# Tuning a nanobody against an Asp23/Gls24 family protein

How do you grip a surface where acidic, basic and greasy side chains lie close together? Burying a charge without a partner is costly, while leaving a hydrophobic patch uncovered wastes an opportunity. That is the problem posed by this site of helix, strand and loop on an Asp23/Gls24 family envelope stress response protein from Chloroflexota.

The target sequence, possibly one domain of the protein: MASTVFSKKGVGDGVRIEVQDNIALIDLHLIFKQDVNIREVSRNVQQNVTRAIQETVGMDVAEVNVHIEDIDYSNPV

The starting binder, a 117-residue nanobody: QVQLVESGGGLVQAGGSLRLSCAASGIDFGGYVRAWYRQDPGKQRALVARILVGGSTTYDDSVKGRFTISRDNAKNTVHLQMNSLKPEDTAVYYCNAIRGFDKENYWGQGTQVTVSS

In silico complex, binder last:
């Protein structure tokens, strides 16, 4: 069994993937604009990342965590 | 506030079918492992079925081939189709959502399933 965790910071997005027994646990840190449908966009991101891991890497996906690091409050006053 | 609410339980004769549903609000559980557990009086909750985000499923041996777990992330729901029910399936059934990264573990209040002979 191998576990690999990556965390990317400093660009506004981060991806962390933990792998256990060829099963991925995915942790995403994203920035969304205020005027988007956060639920739908988050769901689409989860689906697309899940599909990419399964199809490109060949791993199953146990969970996908989407953390919204900065939303809706970036508007200048 | 986060809520998981089970429905679809009730009384059914042996050999019958029920479909349990779990409606969720407060959090989008599309990124969570979803599961159904059941509990007999005086015992610990036992896993019945589990479904991963990627769609892989796991079933307790006693229900394999009779029960089917599914999820609809667009509706934030998870279901348990229970066919060929037996009296030993009688229990309180709980909907569950887990995400290990955040050590999040959510439970519904449970729904009674009673299978009469």
């Amino acid at each position: 069994m191998a576990s690999t965790v990556f965390s990317k910071k400093g660009v506004g997005d981060g991806v962390r993937i933990e792998v256990q027994d060829n099963i991925a646990l995915i942790d995403l840190h994203l920035i969304f604009k205020q005027d988007v449908n956060i639920r739908e966009v988050s769901r689409n991101v989860q689906q697309n990342v899940t599909r990419a891991i399964q199809e490109t890497v060949g791993m199953d996906v146990a969970e996908v965590n989407v953390h919204i690091e900065d939303i809706d409050y970036s508007n200048p006053v | 506030q986060v809520q998981l609410v089970e429905s679809g339980g009730g009384l059914v004769q042996a050999g019958g079918s029920l479909r349990l549903s779990c409606a969720a609000s407060g959090i989008d559980f599309g990124g969570y492992v979803r599961a159904w557990y059941r509990q007999d009086p005086g015992k610990q909750r036992a896993l019945v079925a589990r479904i991963l985000v990627g769609g892989s499923t796991t079933y307790d041996d006693s229900v394999k081939g009779r029960f089917t777990i599914s999820r609809d992330n667009a509706k934030n729901t998870v279901h348990l189709q229970m066919n060929s029910l037996k009296p030993e399936d009688t229990a309180v059934y709980y909907c569950n959502a887990i995400r290990g990264f955040d050590k999040e573990n959510y439970w519904g209040q449970g729904t009674q399933v009673t299978v009469s002979s």

All structures and binding effects here are computed, and none is measured. Numbering runs sequentially along each chain rather than following an antibody scheme. Each round mutates the best design so far, beginning with a nanobody that has no reliable pose on the target.

## Round 1: Gly100Ile

Gly100 lies in the binder's CDR3 loop, and without a reliable pose it has no known partners. Does isoleucine here improve predicted affinity?

No, predicted affinity holds steady. The pose remains uncertain, so there are no contacts to interpret, and the starting design stays.

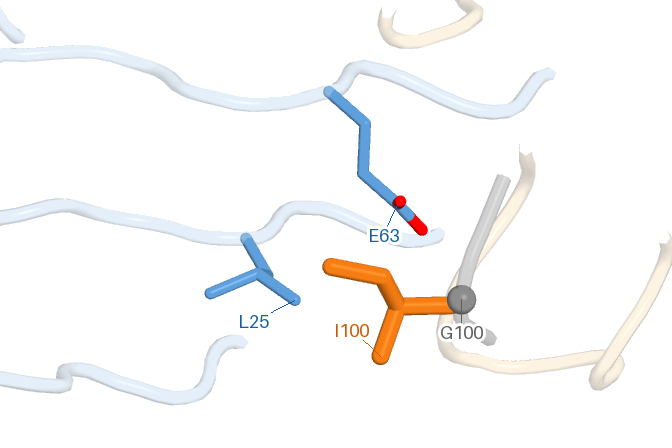
Gly100Ile with target Leu25 and Glu63, with the old side chain gray, the new one orange and target residues blue, as in all close-ups. Throughout, dashed lines are the polar contacts of just the one model drawn; the description keeps to bonds found in a majority of the models.

## Round 2: Phe101Arg

Next door in CDR3, Phe101 also has no known partners. What does arginine do to the modelled strength of the complex?

It strengthens it, and a credible pose appears. Arg101 forms salt bridges with target Glu18 and Asp27 and rests against target Leu25. Its positive tip probably anchors the loop to the two carboxylates, as a phenyl ring cannot. Phe101Arg is carried forward.

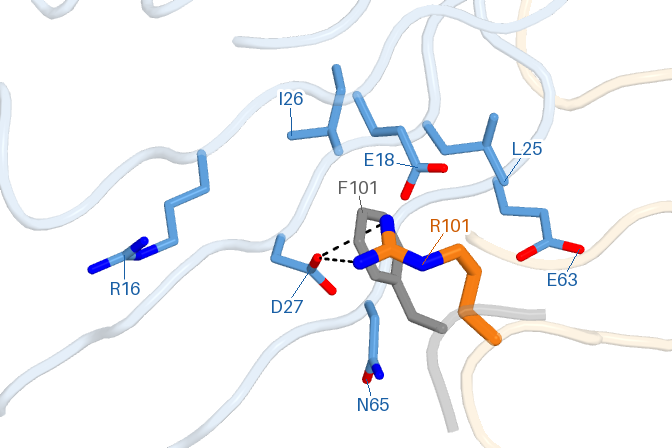
Phe101Arg with target residues including Glu18, Leu25 and Asp27.

## Round 3: Gly100Ala

In this pose, the backbone of binder Gly100 hydrogen-bonds to target Glu63. Does adding a methyl group compromise predicted binding?

Yes, severely, and the pose becomes unreliable. Alanine can make the same backbone bond, so the contacts do not explain the loss. Glycine stays.

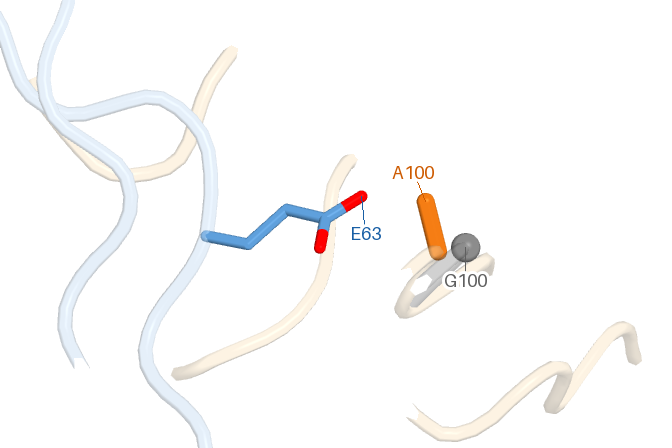
Gly100Ala overlaid on the earlier design's pose, with target Glu63.

## Round 4: Gly26Glu

Gly26, in the binder's CDR1, makes no lasting contact with the target. Is glutamate predicted to strengthen or weaken binding?

Neither: predicted binding stays about the same. Glu26 finds no partner either, presumably because it lies too far from the target. The mutation is set aside.

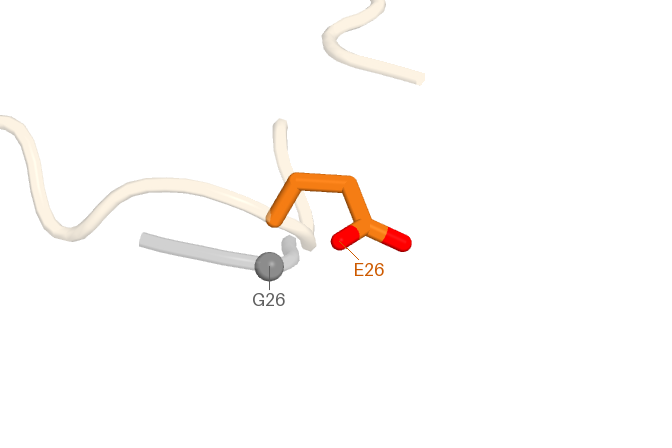
Gly26Glu, with no target residue near enough to draw.

## Round 5: Gly31Ser

Further along CDR1, Gly31 shares a backbone-to-backbone hydrogen bond with target Val64. Is serine a neutral change in the model?

No, it is highly detrimental, and no dependable pose remains. Such a close approach may leave no room for a side chain, or may need backbone angles that suit glycine. Gly31 is retained.

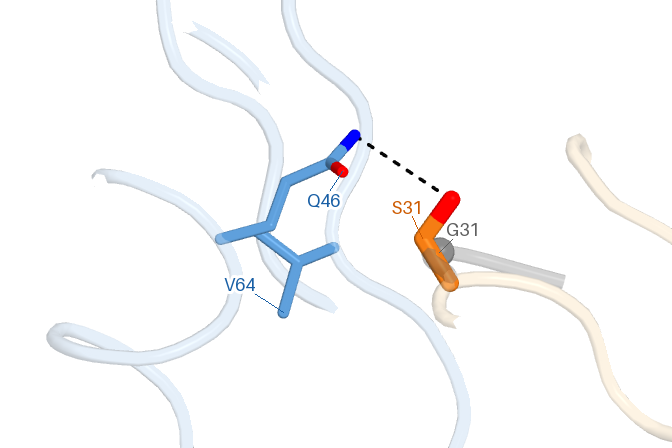
Gly31Ser with target Gln46 and Val64.

## Round 6: Arg99Met

Arg99 in CDR3 lies against target Glu63 and Asn65, and hydrogen-bonds to Asn65 and the backbone of Val64. Does methionine make the nanobody bind better in the model?

No, predicted binding is far worse and the pose is uncertain. Methionine offers a long chain but no hydrogen-bond donors, which this polar strand probably needs. Arginine stays.

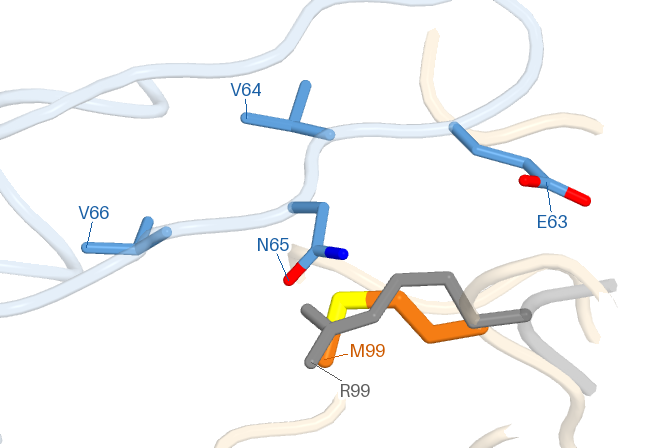
Arg99Met overlaid on the earlier design's pose, with target Glu63, Val64, Asn65 and Val66.

## Round 7: Val33Tyr

The binder's CDR1 residue Val33 sits against target Ala62. Would tyrosine improve predicted affinity?

No, predicted affinity drops, and the model no longer settles on a pose. A large ring may not fit where the compact valine meets the target loop. Val33 is kept.

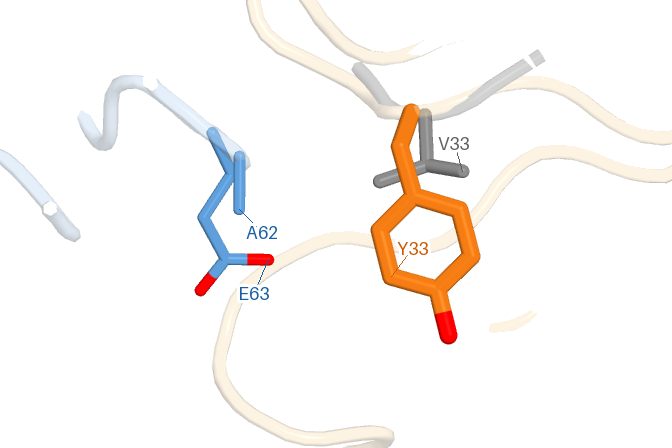
Val33Tyr with target Ala62 and Glu63.

## Round 8: Asp28Pro

Asp28 in CDR1 forms a salt bridge with Arg43 on the target's helix. What does proline do to the computed strength of the complex?

It weakens it and leaves the pose in doubt. Proline removes the negative charge and restricts the backbone, and either could be responsible. Asp28 remains.

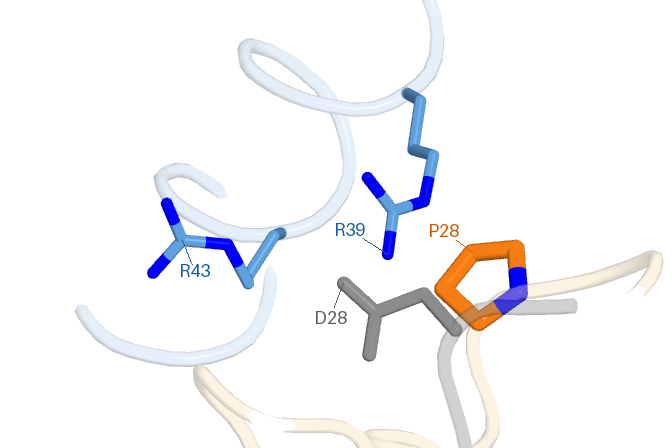
Asp28Pro with target Arg39 and Arg43.

## Round 9: Ile98Ala and Asp102Tyr

Both positions are in CDR3, where Ile98 only grazes target Glu63 and Asp102 only grazes target Asn65. Does the pair compromise predicted binding?

No, it is a predicted improvement. Ala98 makes no steady contact, while Tyr102 hydrogen-bonds to target Asp27 and His67 and packs against both, as well as Asn65. Binder Arg101 now leans on Asp27, though it also nears the like charge of target Arg16. Binder Arg99 loses its contacts with Glu63 and Val64.

A ring with a hydroxyl plausibly suits this polar patch better than a carboxylate near Asp27, but this round cannot separate the two mutations. Both are carried forward.

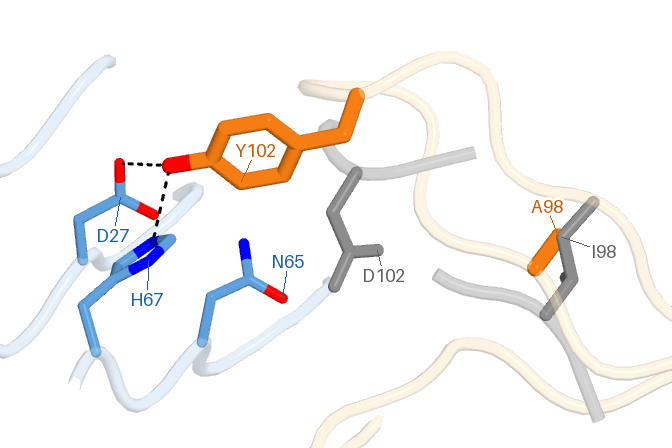
Ile98Ala and Asp102Tyr with target Asp27, Asn65 and His67.

## Round 10: Gly100Ile

Binder Gly100 still offers its backbone hydrogen bond to target Glu63. In the present CDR3, is isoleucine predicted to strengthen or weaken binding?

It is predicted to strengthen it. Ile100 keeps that bond and reaches target Leu25, although binder Arg99 loses its hydrogen bond to Asn65 and Tyr102 stops packing against Asp27.

Covering the greasy leucine is the likely benefit. Alanine may have been too short to do so, and in round 1 isoleucine had no anchored loop to work from. The mutation is adopted.

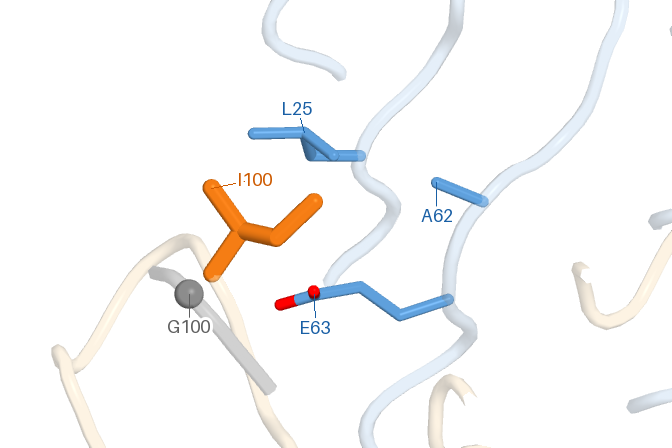
Gly100Ile with target Leu25, Ala62 and Glu63.

## Round 11: Arg99Asn

Binder Arg99 is now left simply resting against target Asn65. Is asparagine a neutral replacement in the model?

No, it is very harmful, and the pose becomes unreliable. Polar asparagine fares as badly as nonpolar methionine did, suggesting that arginine's reach or charge matters more than its one visible contact implies. Arg99 stays.

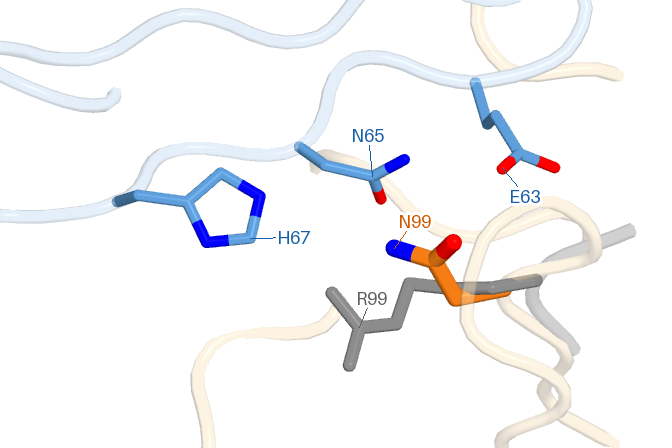
Arg99Asn overlaid on the earlier design's pose, with target Glu63, Asn65 and His67.

## Round 12: Phe29Leu and Arg99Asn

Phe29 in CDR1 has no steady target partner, while binder Arg99 touches target Asn65. Do these mutations together give better predicted binding?

No, it is far worse, again without a trustworthy pose. Arg99Asn did as much alone, so we learn only that Leu29 does not rescue it. Neither is kept.

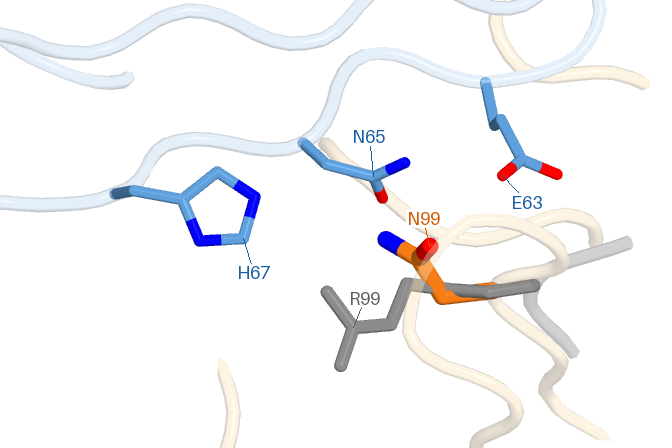
Arg99Asn overlaid on the earlier design's pose, with target Glu63, Asn65 and His67.

## Round 13: Leu52Phe and Ile100Pro

Leu52 in CDR2 packs against target Ala62. Binder Ile100 covers target Leu25 and bonds to Glu63 through its backbone. Does the pair improve predicted affinity?

No, predicted affinity falls. Phe52 adds target Ile23 to its Ala62 contact and binder Tyr102 regains its packing against Asp27, but Pro100 merely brushes Glu63. Proline has no backbone NH to donate and leaves Leu25, making it the likelier cause, though it was not tested alone. Both are dropped.

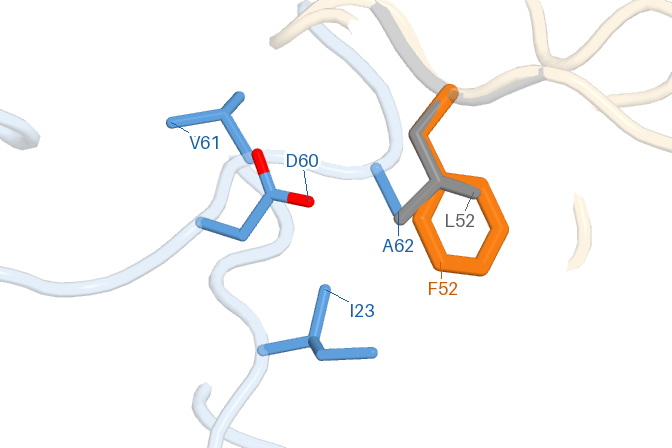
Leu52Phe with target Ile23, Asp60, Val61 and Ala62.

## Round 14: Phe29Leu and Thr58Lys

Neither Phe29 in CDR1 nor Thr58 in CDR2 steadily touches the target. What do leucine and lysine do to the modelled complex?

They weaken it greatly. Neither new residue makes a lasting contact, while binder Arg99 regains its hydrogen bond to target Asn65 and Tyr102 its packing against Asp27. The contacts do not explain this result, though one of the original residues may support the nanobody's own shape. Both mutations are discarded.

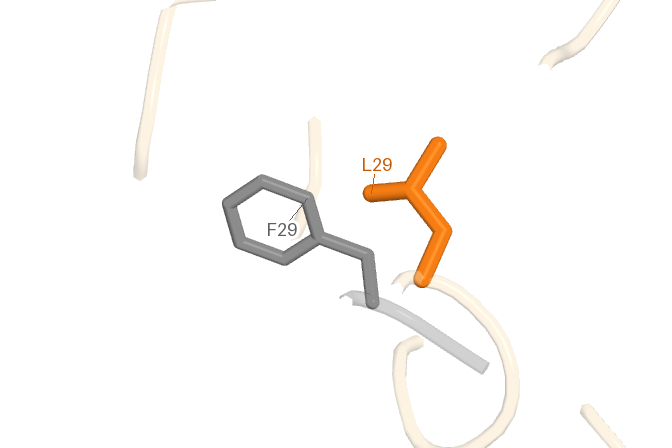
Phe29Leu, with no target residue near enough to draw.

## Round 15: Tyr102Ala

Binder Tyr102 hydrogen-bonds to target Asp27 and His67 and lies against Asn65 and His67. Does trimming it to alanine compromise predicted binding?

Yes, badly. Ala102 scarcely reaches target Glu63 and Asn65. Binder Arg99 recovers its Glu63 and Val64 contacts, and Arg101 replaces Ile100 against Leu25, but this does not compensate. The single mutation points to the tyrosine side chain as a major contributor, and it stays.

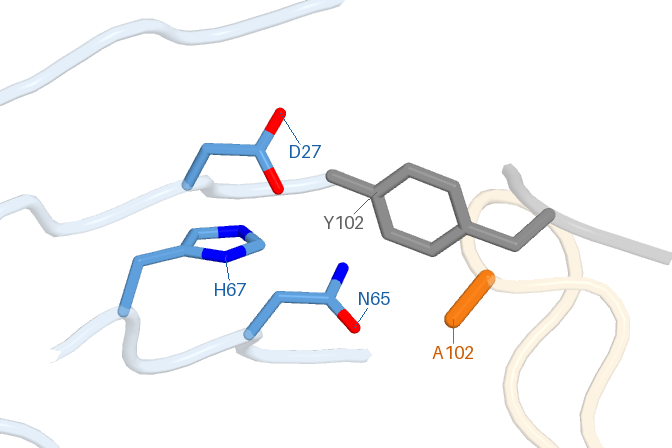
Tyr102Ala with target Asp27, Asn65 and His67.

## Round 16: Leu52Lys and Arg99Leu

Binder Leu52 rests on target Ala62, and binder Arg99 on target Asn65. Is this pair predicted to strengthen or weaken binding?

It is predicted to weaken it. Lys52 forms a salt bridge with target Asp60 and touches Ile23, Val61 and Ala62, while Leu99 lies against Glu63 and Asn65. However, binder Val53 loses a backbone hydrogen bond to Val61, Arg101 no longer packs against Asp27, and Tyr102 trades its Asn65 contact for packing against Asp27.

Losing Arg99 is a plausible cause given the earlier rounds, but Lys52 may also disturb CDR2. Neither is adopted.

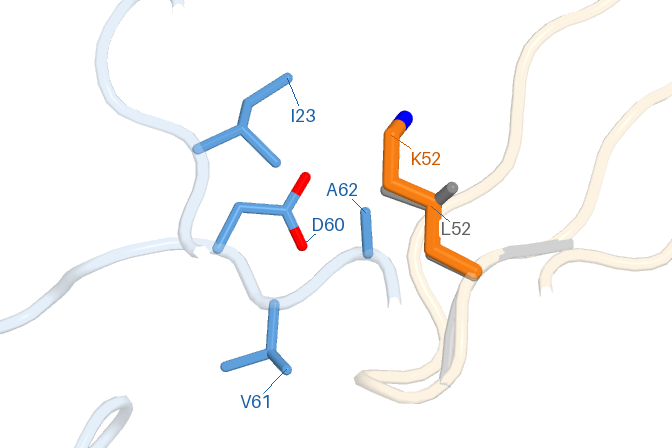
Leu52Lys with target Ile23, Asp60, Val61 and Ala62.

## Round 17: Gly30Met and Tyr32Lys

In CDR1, Gly30 just brushes target Gln46, and Tyr32 just brushes target Ala62. Is changing both neutral for predicted binding?

No, it is beneficial. Met30 lies along target Arg43, Gln46 and Gln47, while Lys32 still hardly touches Ala62. Binder Val53 gains contact with target Thr50, and Tyr102 packs against Asp27 again.

Flexible methionine probably fits against the carbon stems of those helix side chains, although a contribution from Lys32 cannot be excluded. Both are carried forward.

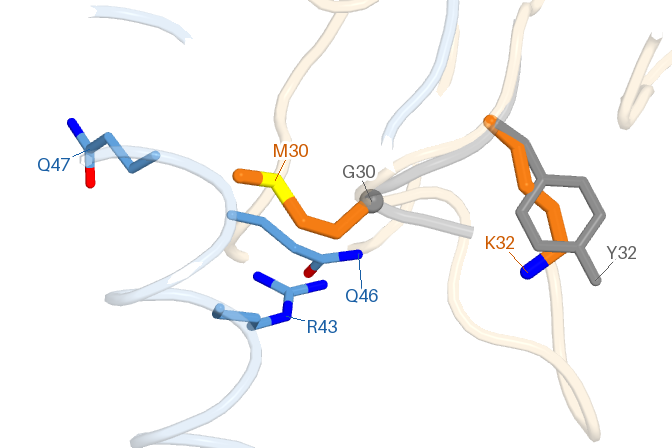
Gly30Met and Tyr32Lys with target Arg43, Gln46 and Gln47.

## What this target wants from a binder

The best design overall combines Gly30Met, Tyr32Lys, Ile98Ala, Gly100Ile, Phe101Arg and Asp102Tyr. It is predicted to bind far better than the start, with a confidently modelled interface.

Its sequence: QVQLVESGGGLVQAGGSLRLSCAASGIDFMGKVRAWYRQDPGKQRALVARILVGGSTTYDDSVKGRFTISRDNAKNTVHLQMNSLKPEDTAVYYCNAARIRYKENYWGQGTQVTVSS

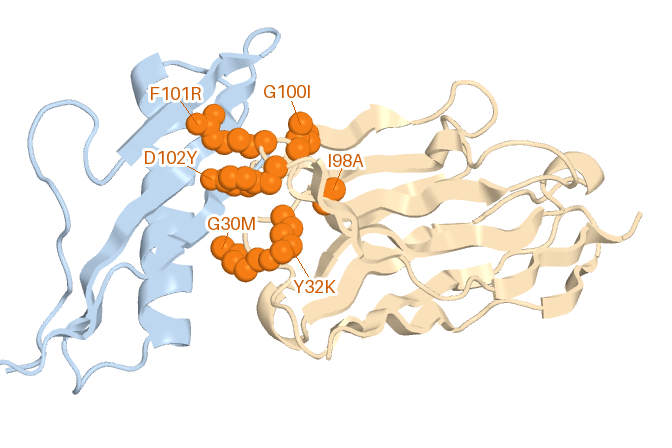
The final complex, with the target pale blue, the binder pale orange and side chains that differ from the start as orange spheres.

On the target's strands, the predictions favor a CDR3 with a positive charge at 101 for target Glu18 and Asp27, and a hydrogen-bonding aromatic at 102 for Asp27, Asn65 and His67. Once those are in place, they favor a branched hydrophobic residue at 100 that covers Leu25 and keeps its backbone bond to Glu63. Arginine is preferred at 99, beside Asn65.

In CDR1, they favor an acid at 28 for target Arg39 and Arg43, glycine at 31 against Val64, and compact valine at 33 against Ala62. Methionine at 30 appears to suit the helix, though it was tested only with Lys32. In CDR2, binder Leu52 covers target Ile23 and Ala62, while Val53 and Gly54 pair with the target's backbone around Val61 and Ser56 bonds to Asp60. Those last three positions were never varied.

The predictions argue against replacing binder Arg99 or Gly31, shrinking Tyr102, putting a bulky ring at 33 or alanine at 100, and using proline at 28 or, less certainly, at 100. They also warrant care with Phe29 and Thr58, since changing them together is costly in the model even though neither steadily touches the target.